Interviewer: Which surface of the target does the binder cover?

Designer: The target is a Streptomyces toxin of the type II RelE/ParE toxin-antitoxin family. The binder lies across a mostly helical face, where acidic side chains flank a hydrophobic patch, and reaches a neighbouring strand and loop. Every structure and binding outcome here is computed, not measured.

Interviewer: The target sequence is: MPKNRRRALVTFHETAERQLAALADDDLARLDPVLDAIADAPDIGRPLRDSPLREYQQNSVRVIYYATTLGTIIVVAYVEV

The starting antibody Fv, our first baseline, is: VH: EVQLVESGGGLVQPGGSLRLSCAASEFTISDYWMSWVRQAPGKGLEWVSVIRTTGSTYYADSVKGRFTISRDSSKNTLYLQMNSLRAEDTAVYYCARARGRQRFAYWGQGTLVTVSS VL: DIQMTQPPSPLFASVGDRVTITCRASQSVSVFLAWYQQKPGKAPKLLIYKASKLQSGVPSRFSGSGSETEFTLTISSLQPDDFATYYCQQGGYQTSTFGQGTKVEIK

Predicted starting complex, target first:
Amino acid sequence: MPKNRRRALVTFHETAERQLAALADDDLARLDPVLDAIADAPDIGRPLRDSPLREYQQNSVRVIYYATTLGTIIVVAYVEV
Amino acid sequence: EVQLVESGGGLVQPGGSLRLSCAASEFTISDYWMSWVRQAPGKGLEWVSVIRTTGSTYYADSVKGRFTISRDSSKNTLYLQMNSLRAEDTAVYYCARARGRQRFAYWGQGTLVTVSS
Amino acid sequence: DIQMTQPPSPLFASVGDRVTITCRASQSVSVFLAWYQQKPGKAPKLLIYKASKLQSGVPSRFSGSGSETEFTLTISSLQPDDFATYYCQQGGYQTSTFGQGTKVEIK
């Protein structure tokens, strides 16, 4: 697929926003590529049992999120860097 | 010392094209998020585009589909290809190096683009 | 797009005044808010990042506060060098937006 494929909009719940505010620049640099991967392919994370939430983990970065039905919006609920 | 030097500005007719360049020194351009920010004469700053370390790009709505940000690591140079230029694209164009997402501590001197018939 | 709104220019002040400039975002930007100073013919200069952190080399009379949607730049005692235009900027994960700028002029 061409690289100009539409990406999902990434938004953050209040808990994730507080986590981001506490991250150092180097930790943000590790997190942001993982968010890019989710935005490019919102179904990349494994579904969590009995919920709309998904988990994606790469290089010791873990992200809990859900995507809207059309996959056009990602809501990040929790990060672990 | 970190330096960013823009070039390629000039006078162009509406509907025309230009490619801006930003030569970086004292750092590797692909290690940072790099952005273009423009300022129309007498007006405020307007963010234009970013290219991330991953190569992912984002654009302001006002330039989507007309402008393309890119880089050439072998020349340590950032580019902005501007197509279908309009009068409202007239501005000084700055390149900027980002850290901690889009925090711009380093700027070039700017290059003027004038779109006029 | 996230809209960033600043008070209209100009803001008149005298040397020695405490000057505050507010910035409002149309939706939360967490703490990813920066303030820049710009003088005519020059590139902007970063003053404050992450809403409240002072950039290296910036005088301590500058400070920033706020989070989410409401932010303030404060100059505790205005100096002659501080007459300039000030921009807030949300520098989030995907796109970025500047406020329209607030020019601080001599009273």

Numbering runs sequentially along each chain. H: and L: mark the binder's heavy and light chains, and residues without a prefix are the target's. How would you categorise H:R52Y with L:S30A: affinity-enhancing, affinity-reducing or affinity-neutral?

Designer: Affinity-reducing, by prediction. In the baseline, H:R52 in CDR-H2 forms a salt bridge with D36, and L:S30 in CDR-L1 rests against E17. Tyrosine cannot supply that positive charge, which may matter, but the mutant has no reliable pose to check.

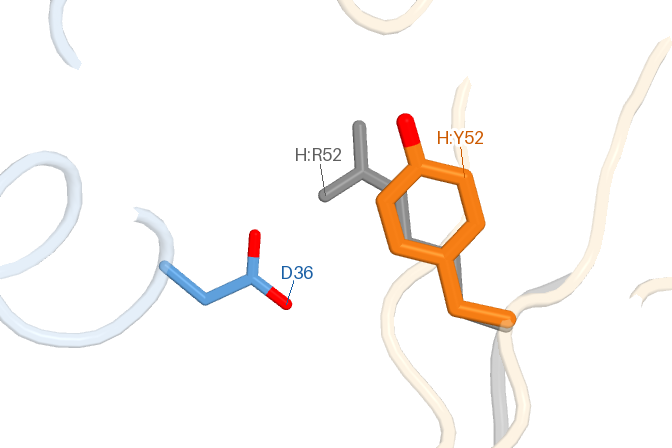
H:R52Y near D36, overlaid on the baseline pose, with the old side chain gray, the new one orange and target residues blue. Only one of the repeated predictions is pictured each time, with dashes for its possible hydrogen bonds; the text follows the consensus of the predictions, so the two can differ.

Interviewer: Do L:S30H, L:F32Y and L:Y93M make the association less stable?

Designer: Yes, it is predicted to become much less stable. L:F32 in CDR-L1 touches L20 and L28, while L:Y93 in CDR-L3 lies against V10, D32, L35 and D36 and hydrogen bonds to the last two. Flexible methionine may fill that space less well than a ring, though the mutant's placement is uncertain.

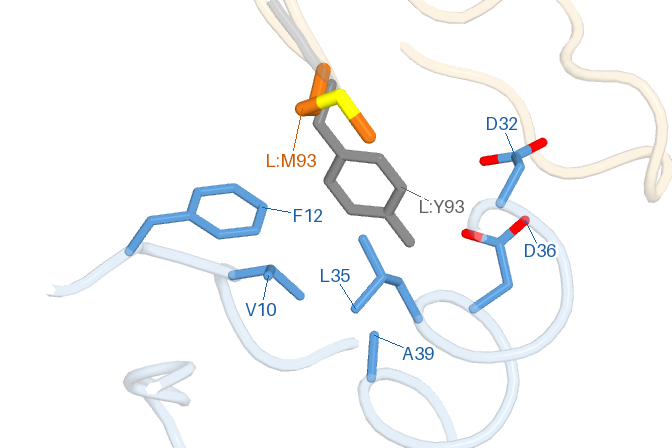
L:Y93M among V10, F12, D32, L35 and D36.

Interviewer: If we introduce H:S56D, H:Y58K and L:V31I, should the binder improve?

Designer: No, expect a steep decline. H:S56 and H:Y58 in CDR-H2 both hydrogen bond to R7, and L:V31 in CDR-L1 touches A21. Lysine could repel R7, and aspartate could repel nearby D36. Without a dependable pose, both remain guesses.

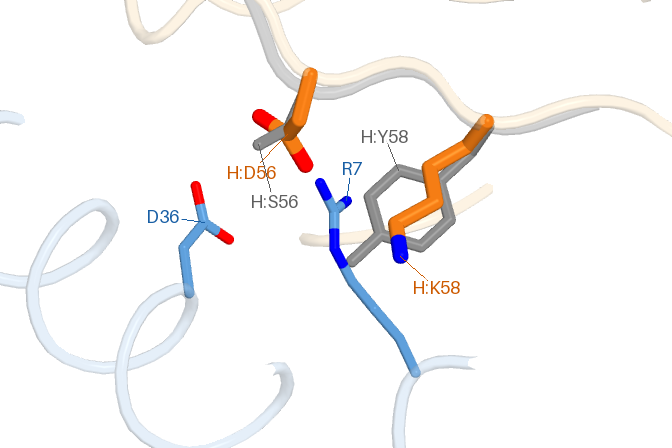
H:Y58K and H:S56D near R7 and D36, overlaid on the baseline pose.

Interviewer: Which category fits L:V31L with L:K50F?

Designer: Strongly affinity-reducing in the prediction, with no settled pose. L:K50 in CDR-L2 hydrogen bonds to the backbone of L23, which phenylalanine's side chain cannot do. The longer leucine might also crowd A21.

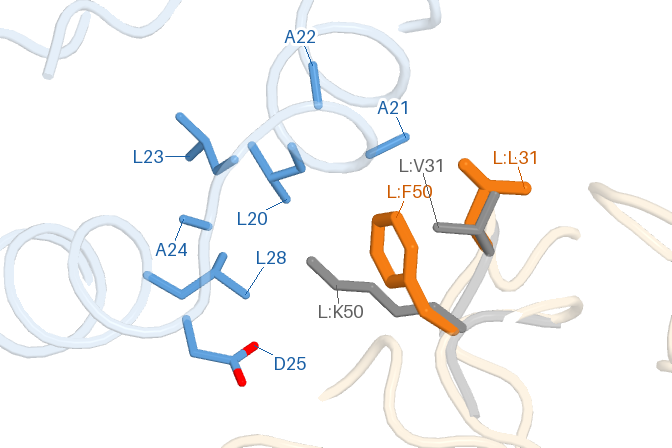
L:K50F and L:V31L near A21, L23 and L28, overlaid on the baseline pose.

Interviewer: Does pairing L:K50F with H:R101H destabilise the association?

Designer: Yes, the modelled association is less stable. L:F50 settles against A21 and L28 but lacks the bond to L23. In CDR-H3, H:R101 loses its salt bridge to D32, and the histidine only grazes D25 and L28. H:R52 and H:T53 pick up D32, but L:V31 loses A21, and L:Y93 loses V10 and D32. The gains apparently fall short of the losses.

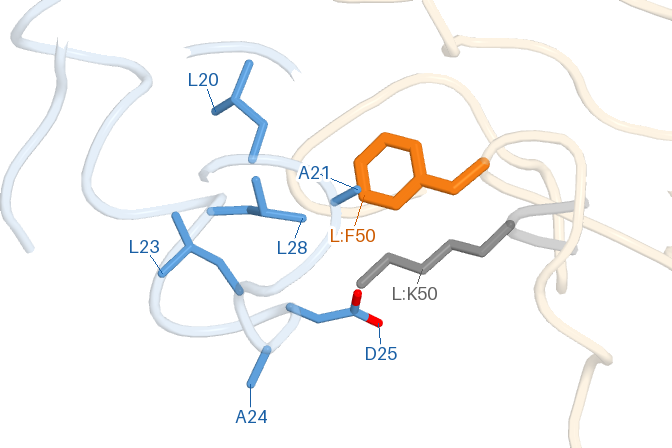
L:K50F beside A21, L23 and L28.

Interviewer: Should we expect improvement from H:R99K, H:G100D and L:F32L?

Designer: No, expect a large decline, and the model cannot place this mutant firmly. In CDR-H3, H:R99 touches D25 and forms a salt bridge with D26, while H:G100 skims D25. Aspartate there may be repelled, and leucine offers L20 and L28 less surface than L:F32 does.

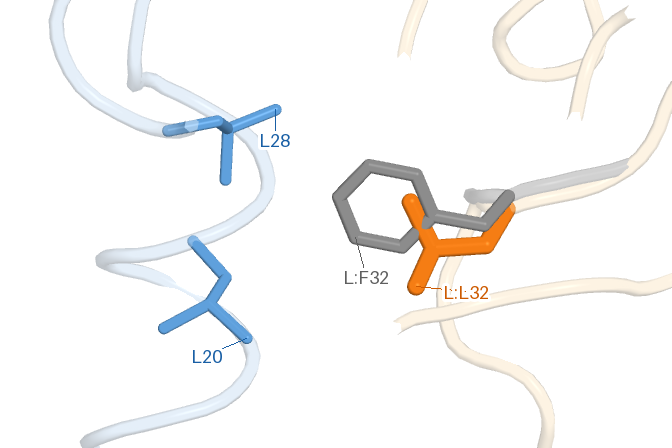
L:F32L near L20 and L28, overlaid on the baseline pose.

Interviewer: How do you classify L:S30T with L:Y93E?

Designer: As sharply affinity-reducing, by computation. Threonine is a modest change beside E17, but glutamate replaces a well-packed ring with a negative charge near D32 and D36. Repulsion is plausible, although no trustworthy pose confirms it.

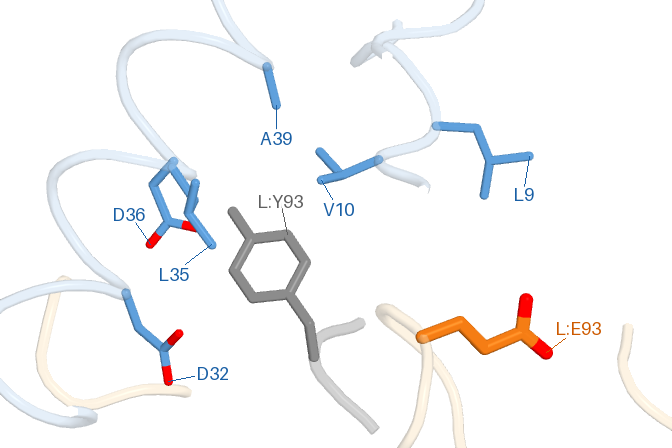
L:Y93E near V10, D32, L35 and D36, overlaid on the baseline pose.

Interviewer: Do H:S56T and L:V31S make the complex less stable?

Designer: Yes, predicted stability falls. Threonine keeps the hydroxyl that H:S56 offers R7 but adds a methyl, and serine gives A21 less hydrophobic surface than valine. The pose is unresolved, so contacts cannot explain the drop.

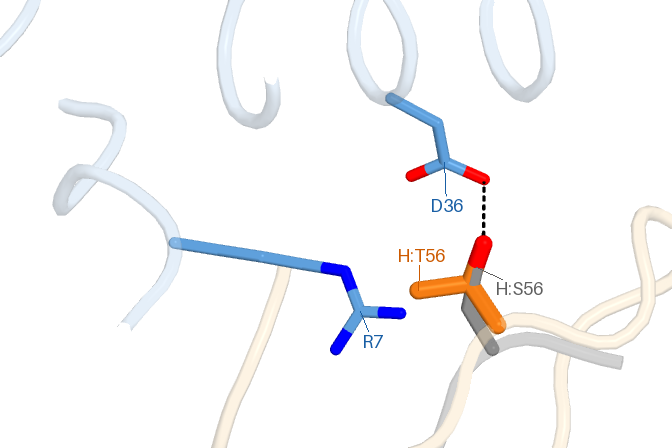
H:S56T beside R7 and D36.

Interviewer: Would H:G100A with L:K50I improve the binder?

Designer: No, expect a severe decline, with no clear binding arrangement. Isoleucine, like phenylalanine, cannot make the lysine's hydrogen bond to L23. Alanine may also restrict CDR-H3 where glycine lets it bend.

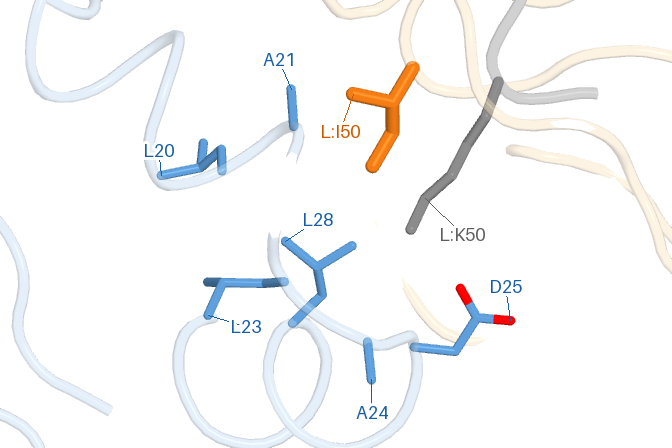
L:K50I near A21, L23 and D25.

Interviewer: Where do H:G100N, L:S30R and L:F32V fall?

Designer: They are predicted to be strongly affinity-reducing. Arginine could in principle pair with E17, but valine is probably too short to span L20 and L28, and asparagine adds bulk near D25. The pose is too uncertain to separate these effects.

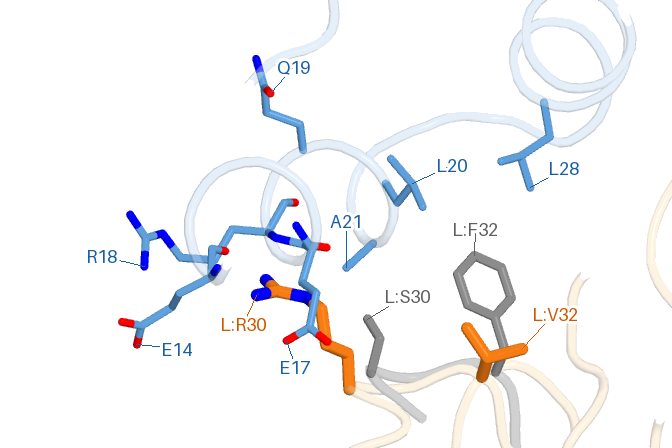
L:S30R and L:F32V near E17, L20 and L28, overlaid on the baseline pose.

Interviewer: Do H:R99K, H:R103L and L:S28D weaken the association?

Designer: Yes, greatly, according to the model, which finds no convincing pose. H:R103 in CDR-H3 forms a salt bridge with D25 that leucine cannot keep. Lysine preserves the charge near D26, while L:S28D in CDR-L1 adds an acid close to E17. Overall, the charges seem less suited to this face.

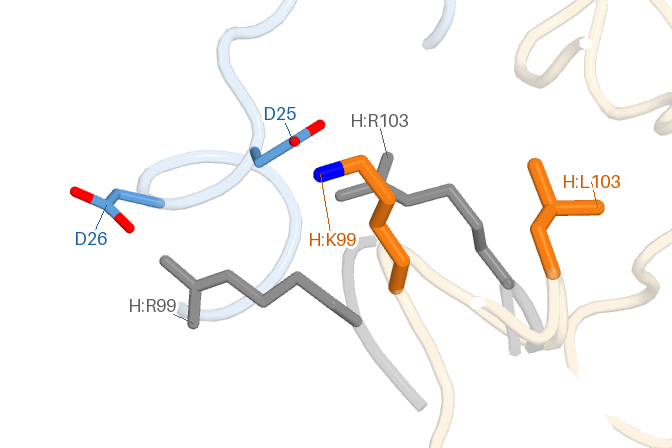
H:R99K and H:R103L near D25 and D26.

Interviewer: If we introduce H:R99Y and L:Y93F, should we expect improvement?

Designer: Yes, a large improvement is expected, and this mutant becomes the baseline. H:Y99 trades the salt bridge with D26 for a hydrogen bond, keeps D25 and reaches A29. L:F93 gives up the tyrosine's hydrogen bonds but keeps its packing and adds F12. H:S56 and H:R101 also pack more closely against R7 and D32, respectively. Better packing seems to outweigh the lost polar bonds, though neither substitution can be credited alone.

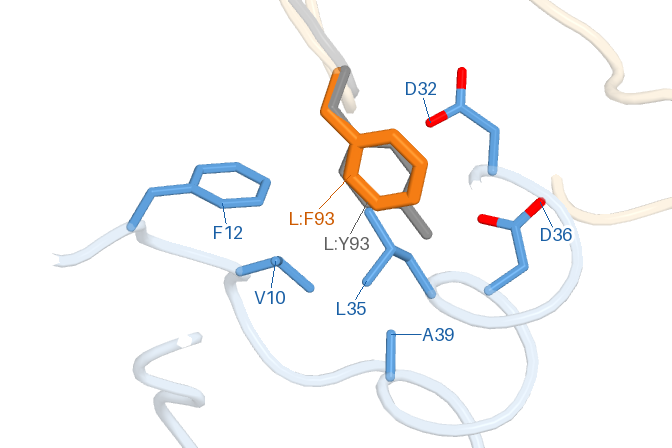
L:Y93F among V10, F12, D32, L35 and D36.

Interviewer: How would you categorise H:T54Y, H:R103H and L:S28N?

Designer: Strongly affinity-reducing in the prediction. H:T54 in CDR-H2 touches P33 and hydrogen bonds to D36, whereas tyrosine keeps only P33. H:H103 loses the salt bridge to D25, and H:K64 comes near the like-charged R6. New hydrogen bonds from L:N28 to E17 and from the H:T57 backbone to R7 do not appear to compensate.

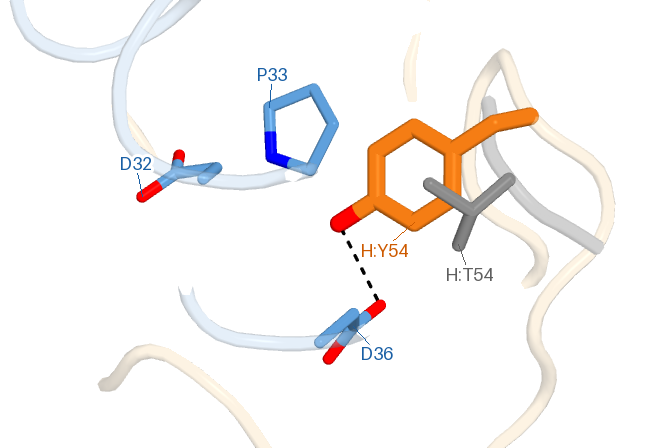
H:T54Y beside D32, P33 and D36.

Interviewer: Do H:R103K, L:V31I and L:F32Y make the association less stable?

Designer: Yes, far less stable, as modelled. Each is conservative: lysine keeps the charge facing D25, isoleucine adds a carbon by A21, and tyrosine adds a hydroxyl by L20 and L28. The fit may be tight here, but with no secure pose the cause stays open.

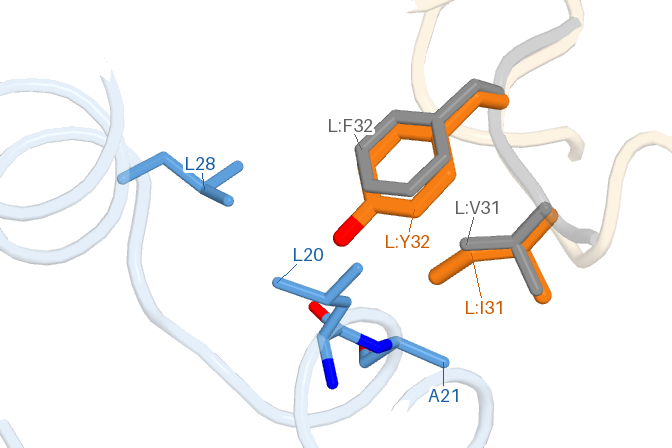
L:F32Y and L:V31I near L20, A21 and L28, overlaid on the baseline pose.

Interviewer: Should H:R52K, H:T53P and H:R101H improve the binder?

Designer: Yes, improvement is expected, and all three join the baseline. H:K52 forms salt bridges with both D32 and D36, where arginine reaches only D36. H:H101 gives up D32 but stays against L28, and H:P53 in CDR-H2 has no lasting target contact. The pose shifts: H:S56 switches from R7 to D36, the H:T57 backbone bonds to R7, and L:K50 loses a salt bridge with D25. Lysine may be taking over at D32. Since H:R101H also appears in a weaker mutant with L:K50F, its effect may depend on its partners.

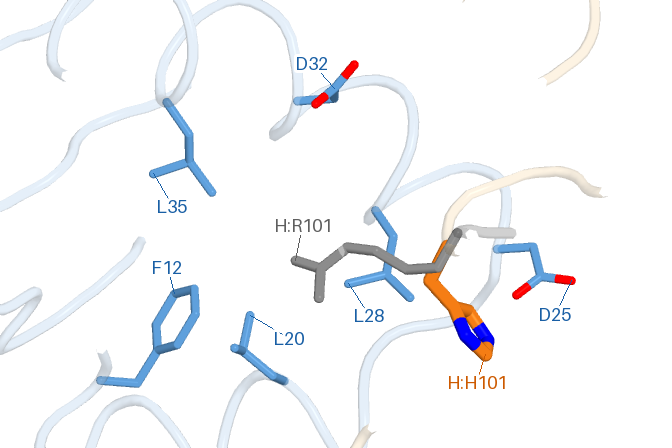
H:R101H near D25, L28 and D32.

Interviewer: Which category suits H:K52R with H:Y58L?

Designer: Heavily affinity-reducing, by prediction, and no firm pose emerges. Arginine keeps the charge but may not fit between D32 and D36 as lysine does. Leucine removes the ring lying against R7. Either could be responsible.

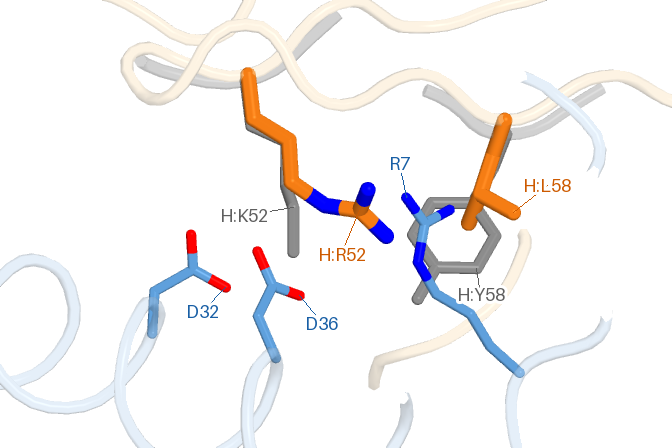
H:K52R and H:Y58L near R7, D32 and D36, overlaid on the baseline pose.

Interviewer: Do H:Y99R and H:G100P destabilise the complex?

Designer: Yes, computed stability declines. H:Y99 covers D25, D26 and A29 and hydrogen bonds to D26, but the restored arginine merely brushes D25. H:P100 gains packing against L28 and A29, while H:H101 and L:F93 both lose L28. Proline may reshape the loop, so this is not a clean test of the tyrosine.

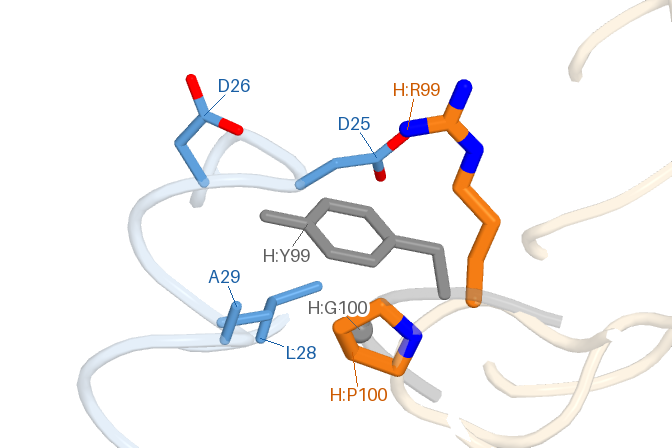
H:Y99R and H:G100P beside D25, D26, L28 and A29.

Interviewer: If we introduce H:G100A, H:R103S and L:F32Y, should we expect improvement?

Designer: No, expect a decline. H:A100 packs against D25 and A29, and L:Y32 keeps both leucines while adding a hydrogen bond to the L20 backbone. However, H:S103 loses the salt bridge to D25, which L:K50 picks up. H:Y99 also loses packing against D26 and A29, and H:H101 loses L28. The weakened CDR-H3 contacts probably outweigh the additions.

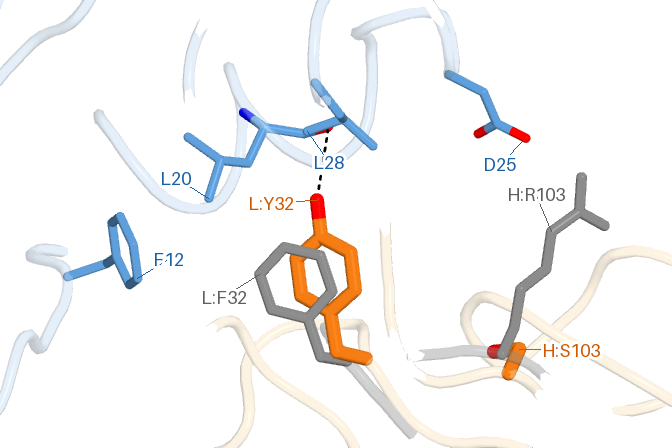
L:F32Y and H:R103S near L20, D25 and L28.

Interviewer: Which design comes out best overall?

Designer: The one carrying H:R52K, H:T53P, H:R99Y, H:R101H and L:Y93F. It is predicted to bind far better than the start, and its interface is modelled with confidence.

Its sequence is: VH: EVQLVESGGGLVQPGGSLRLSCAASEFTISDYWMSWVRQAPGKGLEWVSVIKPTGSTYYADSVKGRFTISRDSSKNTLYLQMNSLRAEDTAVYYCARAYGHQRFAYWGQGTLVTVSS VL: DIQMTQPPSPLFASVGDRVTITCRASQSVSVFLAWYQQKPGKAPKLLIYKASKLQSGVPSRFSGSGSETEFTLTISSLQPDDFATYYCQQGGFQTSTFGQGTKVEIK

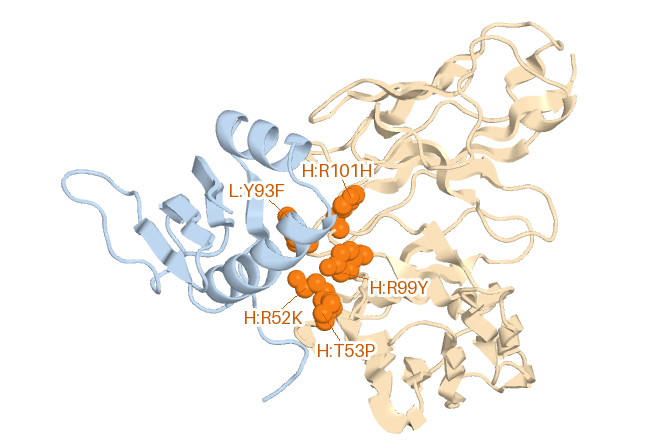
The whole final complex, with the target pale blue, the binder pale orange and the side chains that differ from the start as orange spheres.

Interviewer: What does this target want from a binder?

Designer: The predictions favor aromatic rings on the hydrophobic patch: L:F93 against F12, L28 and L35, and L:F32 against L20 and L28, with H:H101 also on L28. Around the acidic residues they favor well-placed positive charges and hydrogen bond donors. H:K52 spans D32 and D36, H:R103 pairs with D25, and the small hydroxyl side chains H:T54 and H:S56 bond to D36. Not every acid needs an opposing charge, since H:Y99 serves D26 through packing and a hydrogen bond.

Elsewhere, H:W33 lies against D32 and H:Y58 against R7, while L:V31 touches A21. L:K50 bonds to the backbone of L20, A21 and L23, and L:Q94 to that of A8 and V10.

The predictions disfavor adding acids near the target's own, putting hydrophobic residues in place of L:K50, and losing the rings at L:F32, L:F93 or H:Y58. Every mutant that replaces H:G100, H:R103 or L:V31 also fares worse. Because the substitutions all come in groups, these preferences are inferences from combinations.